# Side-chain swaps in a minibinder against a hemerythrin domain protein

A tryptophan sits on one helix of the target site, near leucines and a histidine, on a surface otherwise rich in arginine and lysine. The target is a hemerythrin domain-containing protein from Chitinophagaceae, and the binder was a 69-residue helical minibinder. All structures and outcomes here were computed, and none was confirmed by experiment.

Target sequence: MKKITPLKRSKHLVVLSRDHHQGLLVVWKLRQGLANHVAADTLLAFLRHEFRHHLEPHFQIEENQLFGALPADDALKLTAEAQHSQLRHLAREAGKIPEGGENIQENGYKLAEAFAMLLDDHIRFEERILFPHLEKMLTESQLEAIGAQLESEHALTQEVPWQQPFWLRK

Starting binder: MSDQELFEAVFSAMRELIAAFQREHGRSPTEEEFERIFRAVMEAKGPGLSPENRREIRRQFKRYLYDED

The two are predicted to dock like this:
């Protein structure tokens, strides 16, 4: 097996890469809940909590401060924007699933699985495709200016922990 | 410290050290550098963390850093 060359990462984007580790932890927690058949309404409440408090603020920062640095018709930017839009859609749909019916568990599990899969794909796309593209397209001076804005907006965010650790084994 | 608190503390320490490494070096750690970071965190904060949870934390970071399944 060939050794993988370490991925370059501009120090000016590290604040976003740091967030992506937490995003992959959300993916893992959802997958643990699915594998253990945690109640669907619990999984969807967790999904909506993480989206509202952690993922949506992260997406807004990227959209406000990072994506504008690329041309309007940049295909990789458009891909990331579409993924953000679909993740928002799935989070909204999670809030619409009514409690109590037989199909609610099945539909809730399908939605949680779709969200986890798309979030995983999105984070990997940004880290391995989009961020290298940005690092190639932008000068160090442009990256530094963007990095300052990313840090400033990120400093306004707050972590809101979830209280029910359904992903840990007893 | 609860199992959740220990898991999150260890995960957070890993996240911060990898971010610090990336800021300093302009790249992700090599697998060898990662294993040194991982070993150091497990020695400092890992007593009490189950072997399964240690493996899971390692897997999550390696999936990210090295595009592993």
């Amino acid at each position: 097996m060939k050794k993988i060359t370490p991925l370059k990462r501009s120090k000016h984007l590290v604040v976003l890469s740091r967030d992506h580790h937490q995003g992959l932890l959300v993916v893992w927690k959802l997958r643990q809940g699915l594998a253990n058949h945690v109640a669907a309404d619990t999984l969807l409440a967790f999904l909506r909590h993480e989206f509202r408090h952690h993922l949506e603020p992260h997406f807004q920062i990227e959209e406000n401060q990072l994506f504008g640095a690329l041309p309007a018709d940049d295909a990789l930017k458009l891909t990331a924007e579409a993924q953000h839009s679909q993740l928002r859609h799935l989070a909204r749909e999670a809030g619409k699933i009514p409690e109590g019916g037989e199909n609610i568990q099945e539909n809730g599990y399908k939605l949680a699985e779709a969200f986890a899969m798309l979030l995983d794909d999105h984070i990997r796309f940004e880290e391995r495709i989009l961020f290298p593209h940005l690092e190639k397209m932008l000068t160090e001076s442009q990256l530094e200016a963007i990095g300052a804005q990313l840090e400033s907006e990120h400093a306004l965010t707050q972590e809101v922990p979830w209280q029910q650790p359904f992903w840990l084994r007893k | 410290m609860s199992d959740q608190e220990l898991f999150e503390a260890v995960f957070s320490a890993m996240r911060e050290l990898i971010a610090a490494f990336q800021r300093e070096h302009g790249r992700s750690p090599t697998e060898e550098e990662f294993e040194r970071i991982f070993r150091a965190v497990m020695e400092a904060k890992g007593p009490g963390l189950s072997p399964e949870n240690r493996r899971e934390i390692r897997r999550q970071f390696k999936r990210y850093l090295y595009d592993e399944d």

The binder's first and third helices lay against the target helix bearing that tryptophan, Trp28, while a binder loop paired with the backbone of target Leu7 and Arg9. Each candidate was compared with the parent sequence, the best design up to that point. Below, swapped residues are the binder's, and the residues they contact are the target's.

## Glutamate in place of Gln4, tyrosine in place of Ser28, glycine in place of Asp67

Gln4, on the first helix, touched Pro165 and hydrogen-bonded to the Trp162 backbone. In the loops, Ser28 paired with the Leu7 backbone and Asp67 formed salt bridges with Arg124 and Arg128.

This candidate was expected to be a stronger binder and became the parent sequence. Glu4 lay against Pro165 and Leu168, and Gly67 gave up the salt bridges. Tyr28 kept the backbone pairing, covered Leu7 and Arg9, and hydrogen-bonded to Glu127. That added surface may have helped, though no swap was tested alone.

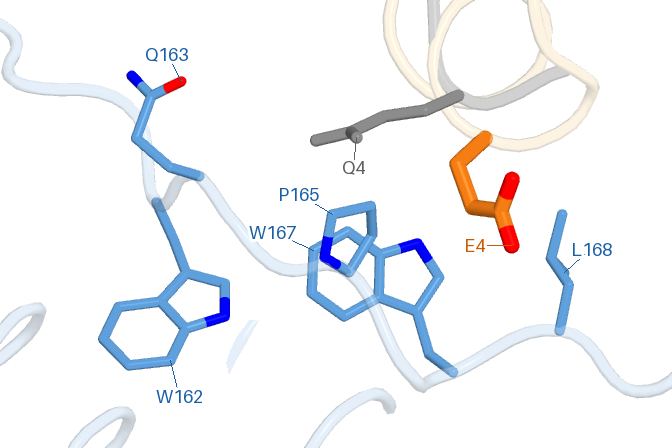
Glutamate (orange) in place of Gln4 (gray), with target Trp162, Pro165, Trp167 and Leu168 in blue. Throughout, dashed lines are the polar contacts of just the one model drawn; the text follows the consensus of the predictions, so the two can differ.

## Methionine in place of Gln60, tryptophan in place of Phe61

On the third helix, Gln60 rested on Trp28 and Phe61 on His21.

The pair was expected to make a stronger binder, and both swaps were carried forward. Met60 reached Leu25 as well as Trp28, and Trp61 stayed on His21. A flexible, nonpolar side chain plausibly suits this greasy patch better than an amide, although the larger ring may share the credit.

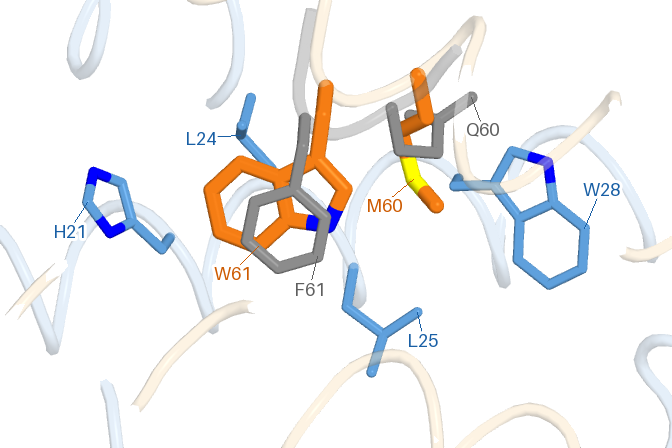
Methionine and tryptophan in place of Gln60 and Phe61, with target His21, Leu24, Leu25 and Trp28.

## Proline in place of Asn53, leucine in place of Glu56

Earlier on that helix, Asn53 grazed Leu168, and Glu56 lay against Trp28 and hydrogen-bonded to it.

Predicted binding was about level, so the parent sequence stayed. Pro53 met Leu168 and Leu56 remained on Trp28. New nonpolar contact may have offset the lost hydrogen bond.

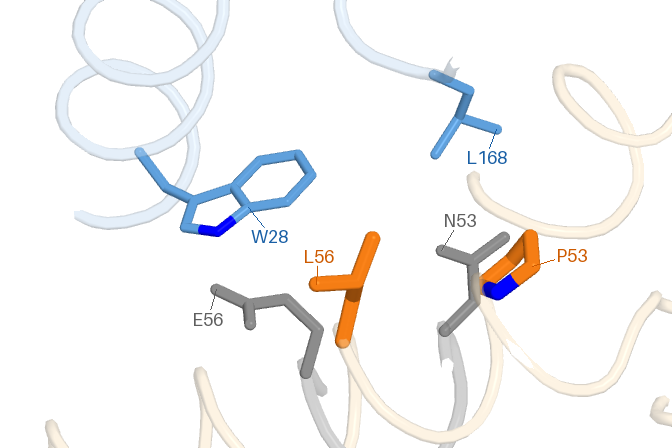
Proline and leucine in place of Asn53 and Glu56, with target Trp28 and Leu168.

## Tyrosine in place of Arg63

Arg63, on the third helix, formed a salt bridge with Asp120 but sat near the like charges of Arg31 and Arg124.

The candidate was expected to bind much as before and was set aside. Tyr63 hardly reached the target, so attraction and repulsion were probably removed together.

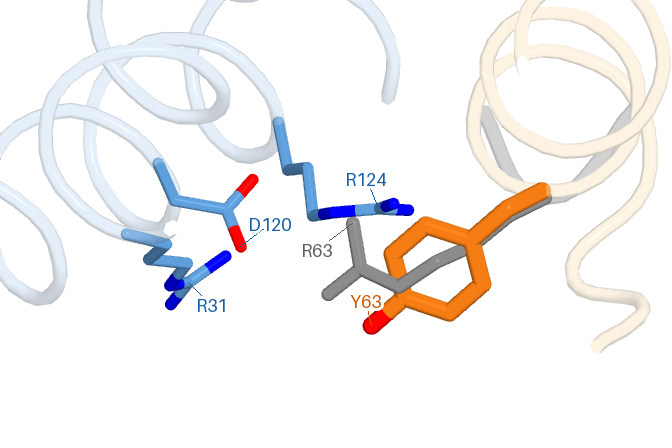
Tyrosine in place of Arg63, with target Arg31, Asp120 and Arg124.

## Glutamine in place of Glu8, lysine in place of Arg23, tyrosine in place of Leu65

On the first helix, Glu8 formed a salt bridge with Lys29 and Arg23 leaned on Val14. Leu65, on the third, only brushed Arg128.

A weaker binder was expected, and the swaps were dropped. Lys23 touched Lys11 and Val14 and paired with Glu151, while Tyr65 hydrogen-bonded to His21 and Arg128. Gln8 lost the salt bridge, a possible cost that could not be separated from the other changes.

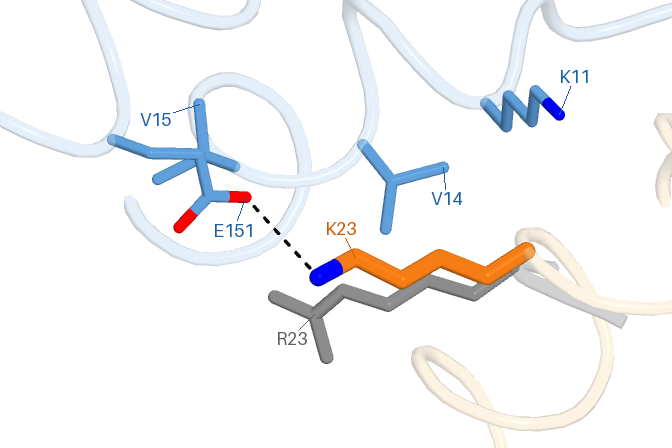
Lysine in place of Arg23, with target Lys11, Val14 and Glu151.

## Asparagine in place of Glu8, valine in place of Glu16, glutamate in place of Arg63

All three original residues formed salt bridges: Glu8 with Lys29, Glu16 on the same helix with Arg18, and Arg63 with Asp120.

Expected binding hardly moved, and the parent sequence stood. Asn8 hydrogen-bonded to Lys29 and touched Trp167, Val16 largely let go of Arg18, and Glu63 paired with Arg124. Either the original bridges mattered little or the new contacts compensated.

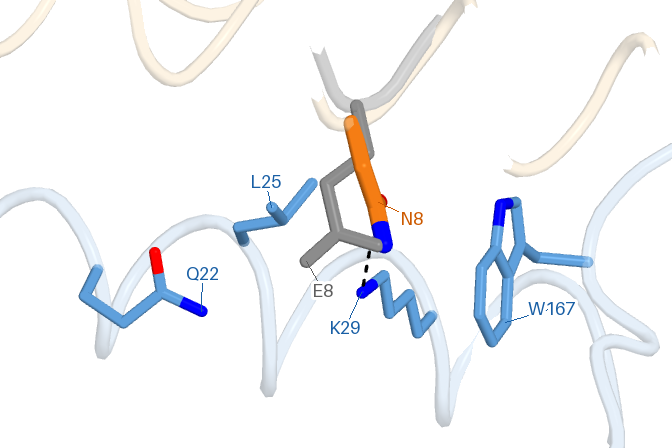
Asparagine in place of Glu8, with target Gln22, Leu25, Lys29 and Trp167.

## Histidine in place of Arg23, aspartate in place of Arg27, glutamine in place of Arg63

Arg23 lay on Val14, Arg27 in the loop skimmed Pro6 through Arg9, and Arg63 paired with Asp120.

This candidate was expected to be a far weaker binder and was discarded. Asp27 gained a salt bridge with Lys8 and Gln63 a backbone hydrogen bond with Arg128, but His23 had no stable contact and the whole binder shifted. Since position 63 had tolerated other swaps, the changes at 23 and 27 seemed the likelier causes.

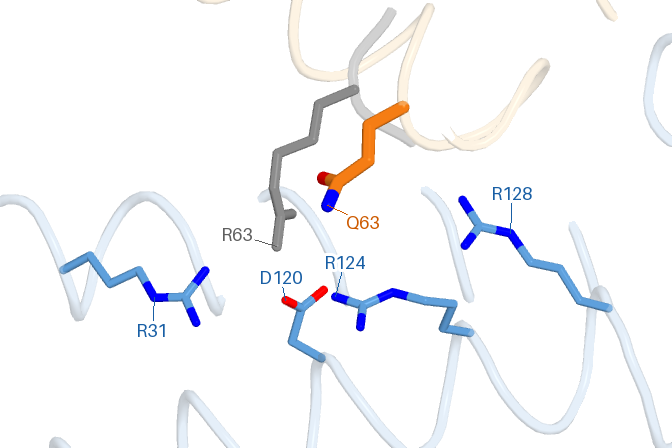
Glutamine in place of Arg63, with target Arg31, Asp120, Arg124 and Arg128.

## Arginine in place of Tyr66

Tyr66, at the end of the third helix, made only glancing contact with Ile4.

The prediction was essentially unchanged, and the swap was not kept. Arg66 hydrogen-bonded to Arg128 through backbone, suggesting that the side chain here contributed little.

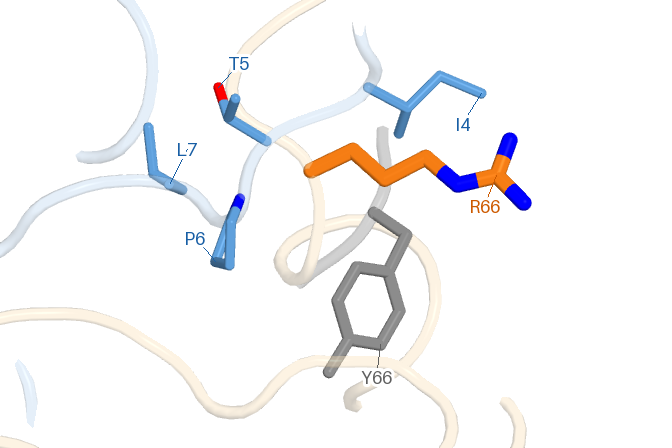
Arginine in place of Tyr66, the old binder laid onto the new pose, with target Ile4, Thr5, Pro6 and Leu7.

## Methionine in place of Glu8, tyrosine in place of Gln22, methionine in place of Pro29

Glu8 paired with Lys29, Gln22 on the first helix touched Val14, and Pro29 in the loop grazed Pro6.

Together these were expected to give a much weaker binder, and none was retained. Met8 lay on Trp28 and Lys29, Tyr22 hydrogen-bonded to the backbone of Arg9 and Lys11, and Met29 still scarcely met Pro6. The binder moved, and its Phe7 and Phe11 lost contact with Leu168 and His21 respectively. Extra bulk at 22 or a loop loosened by losing proline could have been responsible.

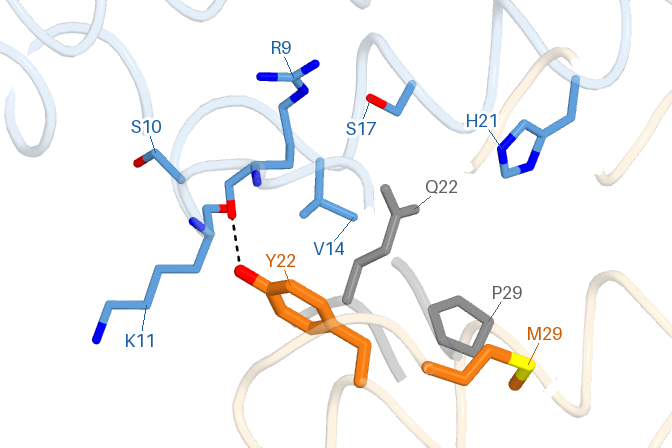
Tyrosine and methionine in place of Gln22 and Pro29, with target Arg9, Lys11, Val14 and Ser17.

## Serine in place of Arg15

Midway along the first helix, Arg15 formed a salt bridge with Asp19. It also pressed against the like-charged Arg18 and hydrogen-bonded to its backbone.

With this single swap the design was expected to be a stronger binder, and it became the parent sequence. Ser15 sat against His21 and hydrogen-bonded to it, while binder Glu4 now touched Trp28 and paired with Arg169. Relief from crowding and repulsion probably outweighed the lost salt bridge.

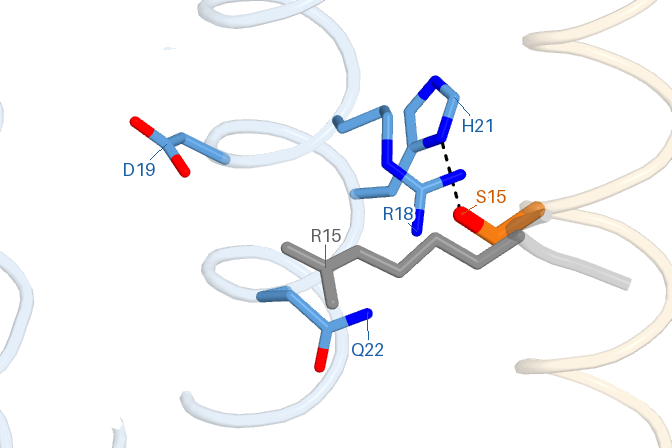
Serine in place of Arg15, with target Arg18, Asp19, His21 and Gln22.

## Leucine in place of Tyr64

Tyr64, on the third helix, nestled among His21, Leu24, Ile123 and Glu127, hydrogen-bonding to the histidine and the glutamate.

The candidate was expected to be neither stronger nor weaker, so tyrosine stayed. Leu64 touched Leu24, Arg124 and Glu127 without those hydrogen bonds, which suggested that nonpolar filling was enough.

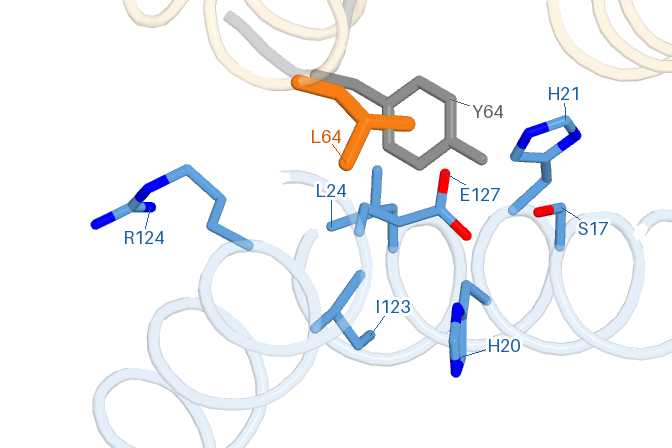
Leucine in place of Tyr64, with target His21, Leu24, Ile123, Arg124 and Glu127.

## Leucine in place of Phe11, tyrosine in place of Arg23

Phe11, on the first helix, covered Leu24 and Leu25. In this parent sequence, Arg23 formed a salt bridge with Glu151.

The result was expected to be a weaker binder and was not pursued. Leu11 reached only Leu25, and Tyr23 rested on Lys11 without the salt bridge. Thinner packing, the lost charge or both could explain it.

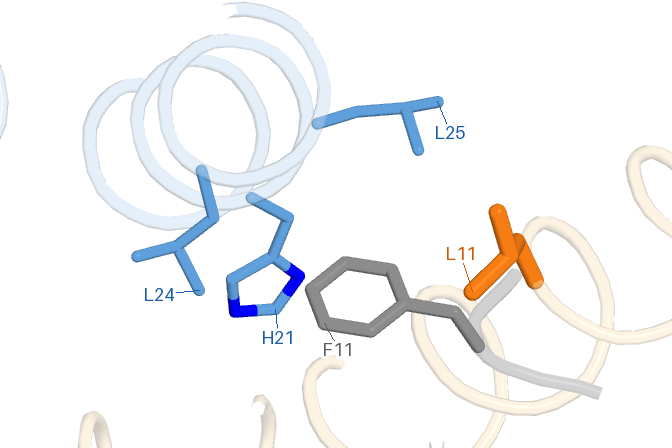
Leucine in place of Phe11, with target His21, Leu24 and Leu25.

## Methionine in place of Ala19, tyrosine in place of Arg27

Ala19, on the first helix, sat against Arg18, while Arg27 only skimmed the target loop.

Here a weaker binder was predicted, leaving the parent sequence in place. Met19 spread over Val14, Arg18 and His21, and Tyr27 touched Lys8. Binder Gln22 lost its hydrogen bond to Ser17, perhaps through crowding, but the contacts offered no clear explanation.

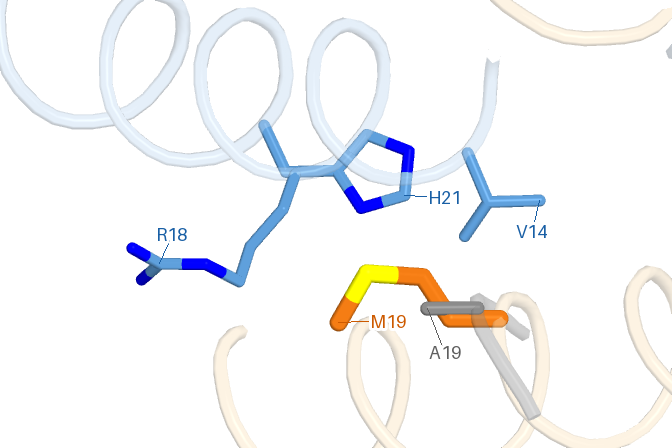
Methionine in place of Ala19, with target Val14, Arg18 and His21.

## Glutamine in place of Glu4, glutamate in place of Tyr28

Glu4 lay among Trp28, Trp167 and Leu168 and paired with Arg169. Binder Tyr28 covered Leu7 and Arg9 and hydrogen-bonded to Arg9 and Glu127.

A comparable binder was expected, and neither swap was adopted. Gln4 hydrogen-bonded to Gln32 and the Trp167 backbone. Glu28 kept the Leu7 backbone pairing and gained a salt bridge with Arg9, though near the like-charged Glu127. Gains and losses may have balanced.

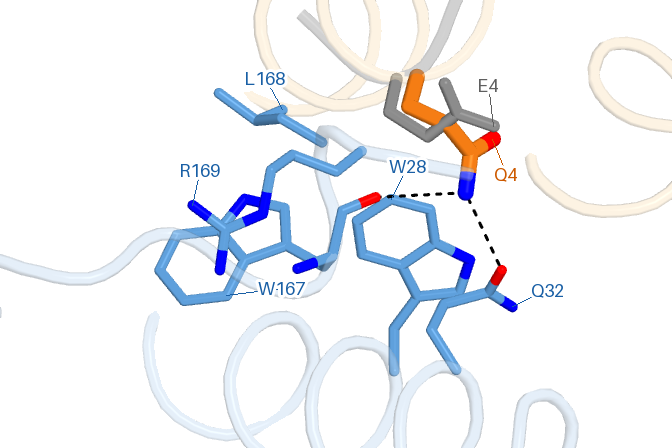
Glutamine in place of Glu4, with target Trp28, Gln32, Trp167, Leu168 and Arg169.

## Arginine in place of Glu68

Glu68, in the binder's tail, was barely within reach of Arg124.

Reversing the charge left expected binding about the same, and glutamate was kept. Arg68 touched Ile4, probably too far out on the rim to matter.

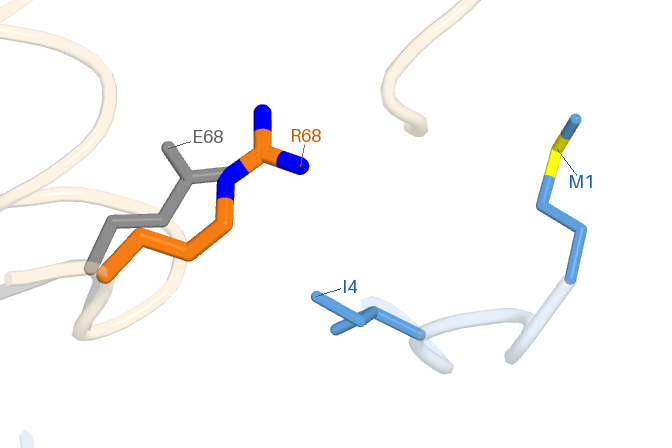
Arginine in place of Glu68, with target Met1 and Ile4.

## Tryptophan in place of Met60, glutamine in place of Trp61

Met60 lay on Leu24 and Trp28, and Trp61 on His21.

The candidate was expected to be a far weaker binder and was rejected. Trp60 touched Leu24, Val27 and Trp28, while Gln61 hydrogen-bonded to His21 and binder Tyr64 lost its own bond to that histidine. Losing the ring over His21, forcing bulk in beside Trp28, or both may have caused the drop.

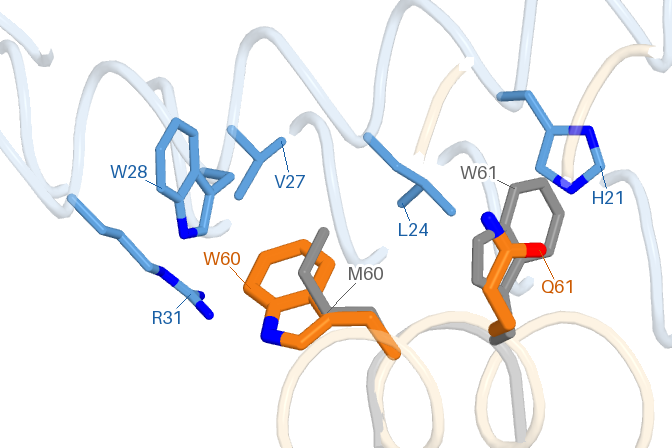
Tryptophan and glutamine in place of Met60 and Trp61, with target His21, Leu24, Val27 and Trp28.

## The resulting design and what the predictions favored

Best design: MSDEELFEAVFSAMSELIAAFQREHGRYPTEEEFERIFRAVMEAKGPGLSPENRREIRRMWKRYLYGED

It carried Glu4, Ser15, Tyr28, Met60, Trp61 and Gly67. It was expected to be a far stronger binder than the start, with a confidently predicted interface.

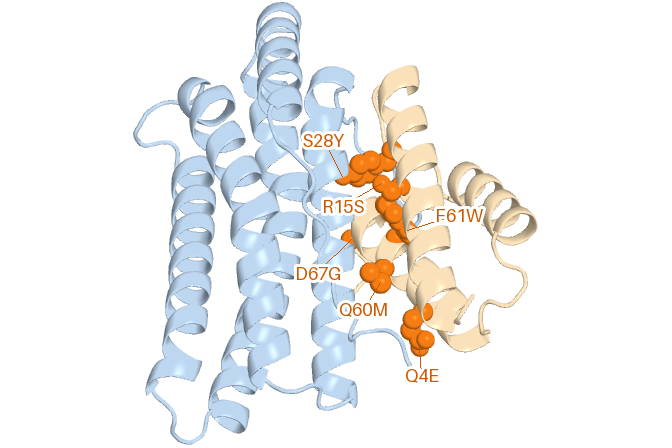
The final complex, with the target pale blue, the binder pale orange and side chains that differ from the start as orange spheres.

The predictions favored a nonpolar core over target His21, Leu24, Leu25 and Trp28. The binder supplied it with phenylalanines at 7 and 11, methionine at 60, an aromatic ring at 61, and tyrosine or leucine at 64. At binder position 15, small polar serine did better than arginine beside target Arg18, the only gain traced to a single swap.

Around that core, the best model paired binder Gly26 and Tyr28 with the target loop's backbone, and binder Glu4, Glu8 and Arg23 with target Arg169, Lys29 and Glu151. The first two salt bridges appeared replaceable by hydrogen bonds, and binder positions 63, 66 and 68 tolerated change.

The predictions argued against pairing a bulky residue at binder position 60 with a polar one at 61. Candidates that altered binder Phe11, Ala19, Gln22, Arg23, Arg27 or Pro29 were also all expected to be weaker binders, though always with several swaps at once, so these positions call for caution and for testing one at a time.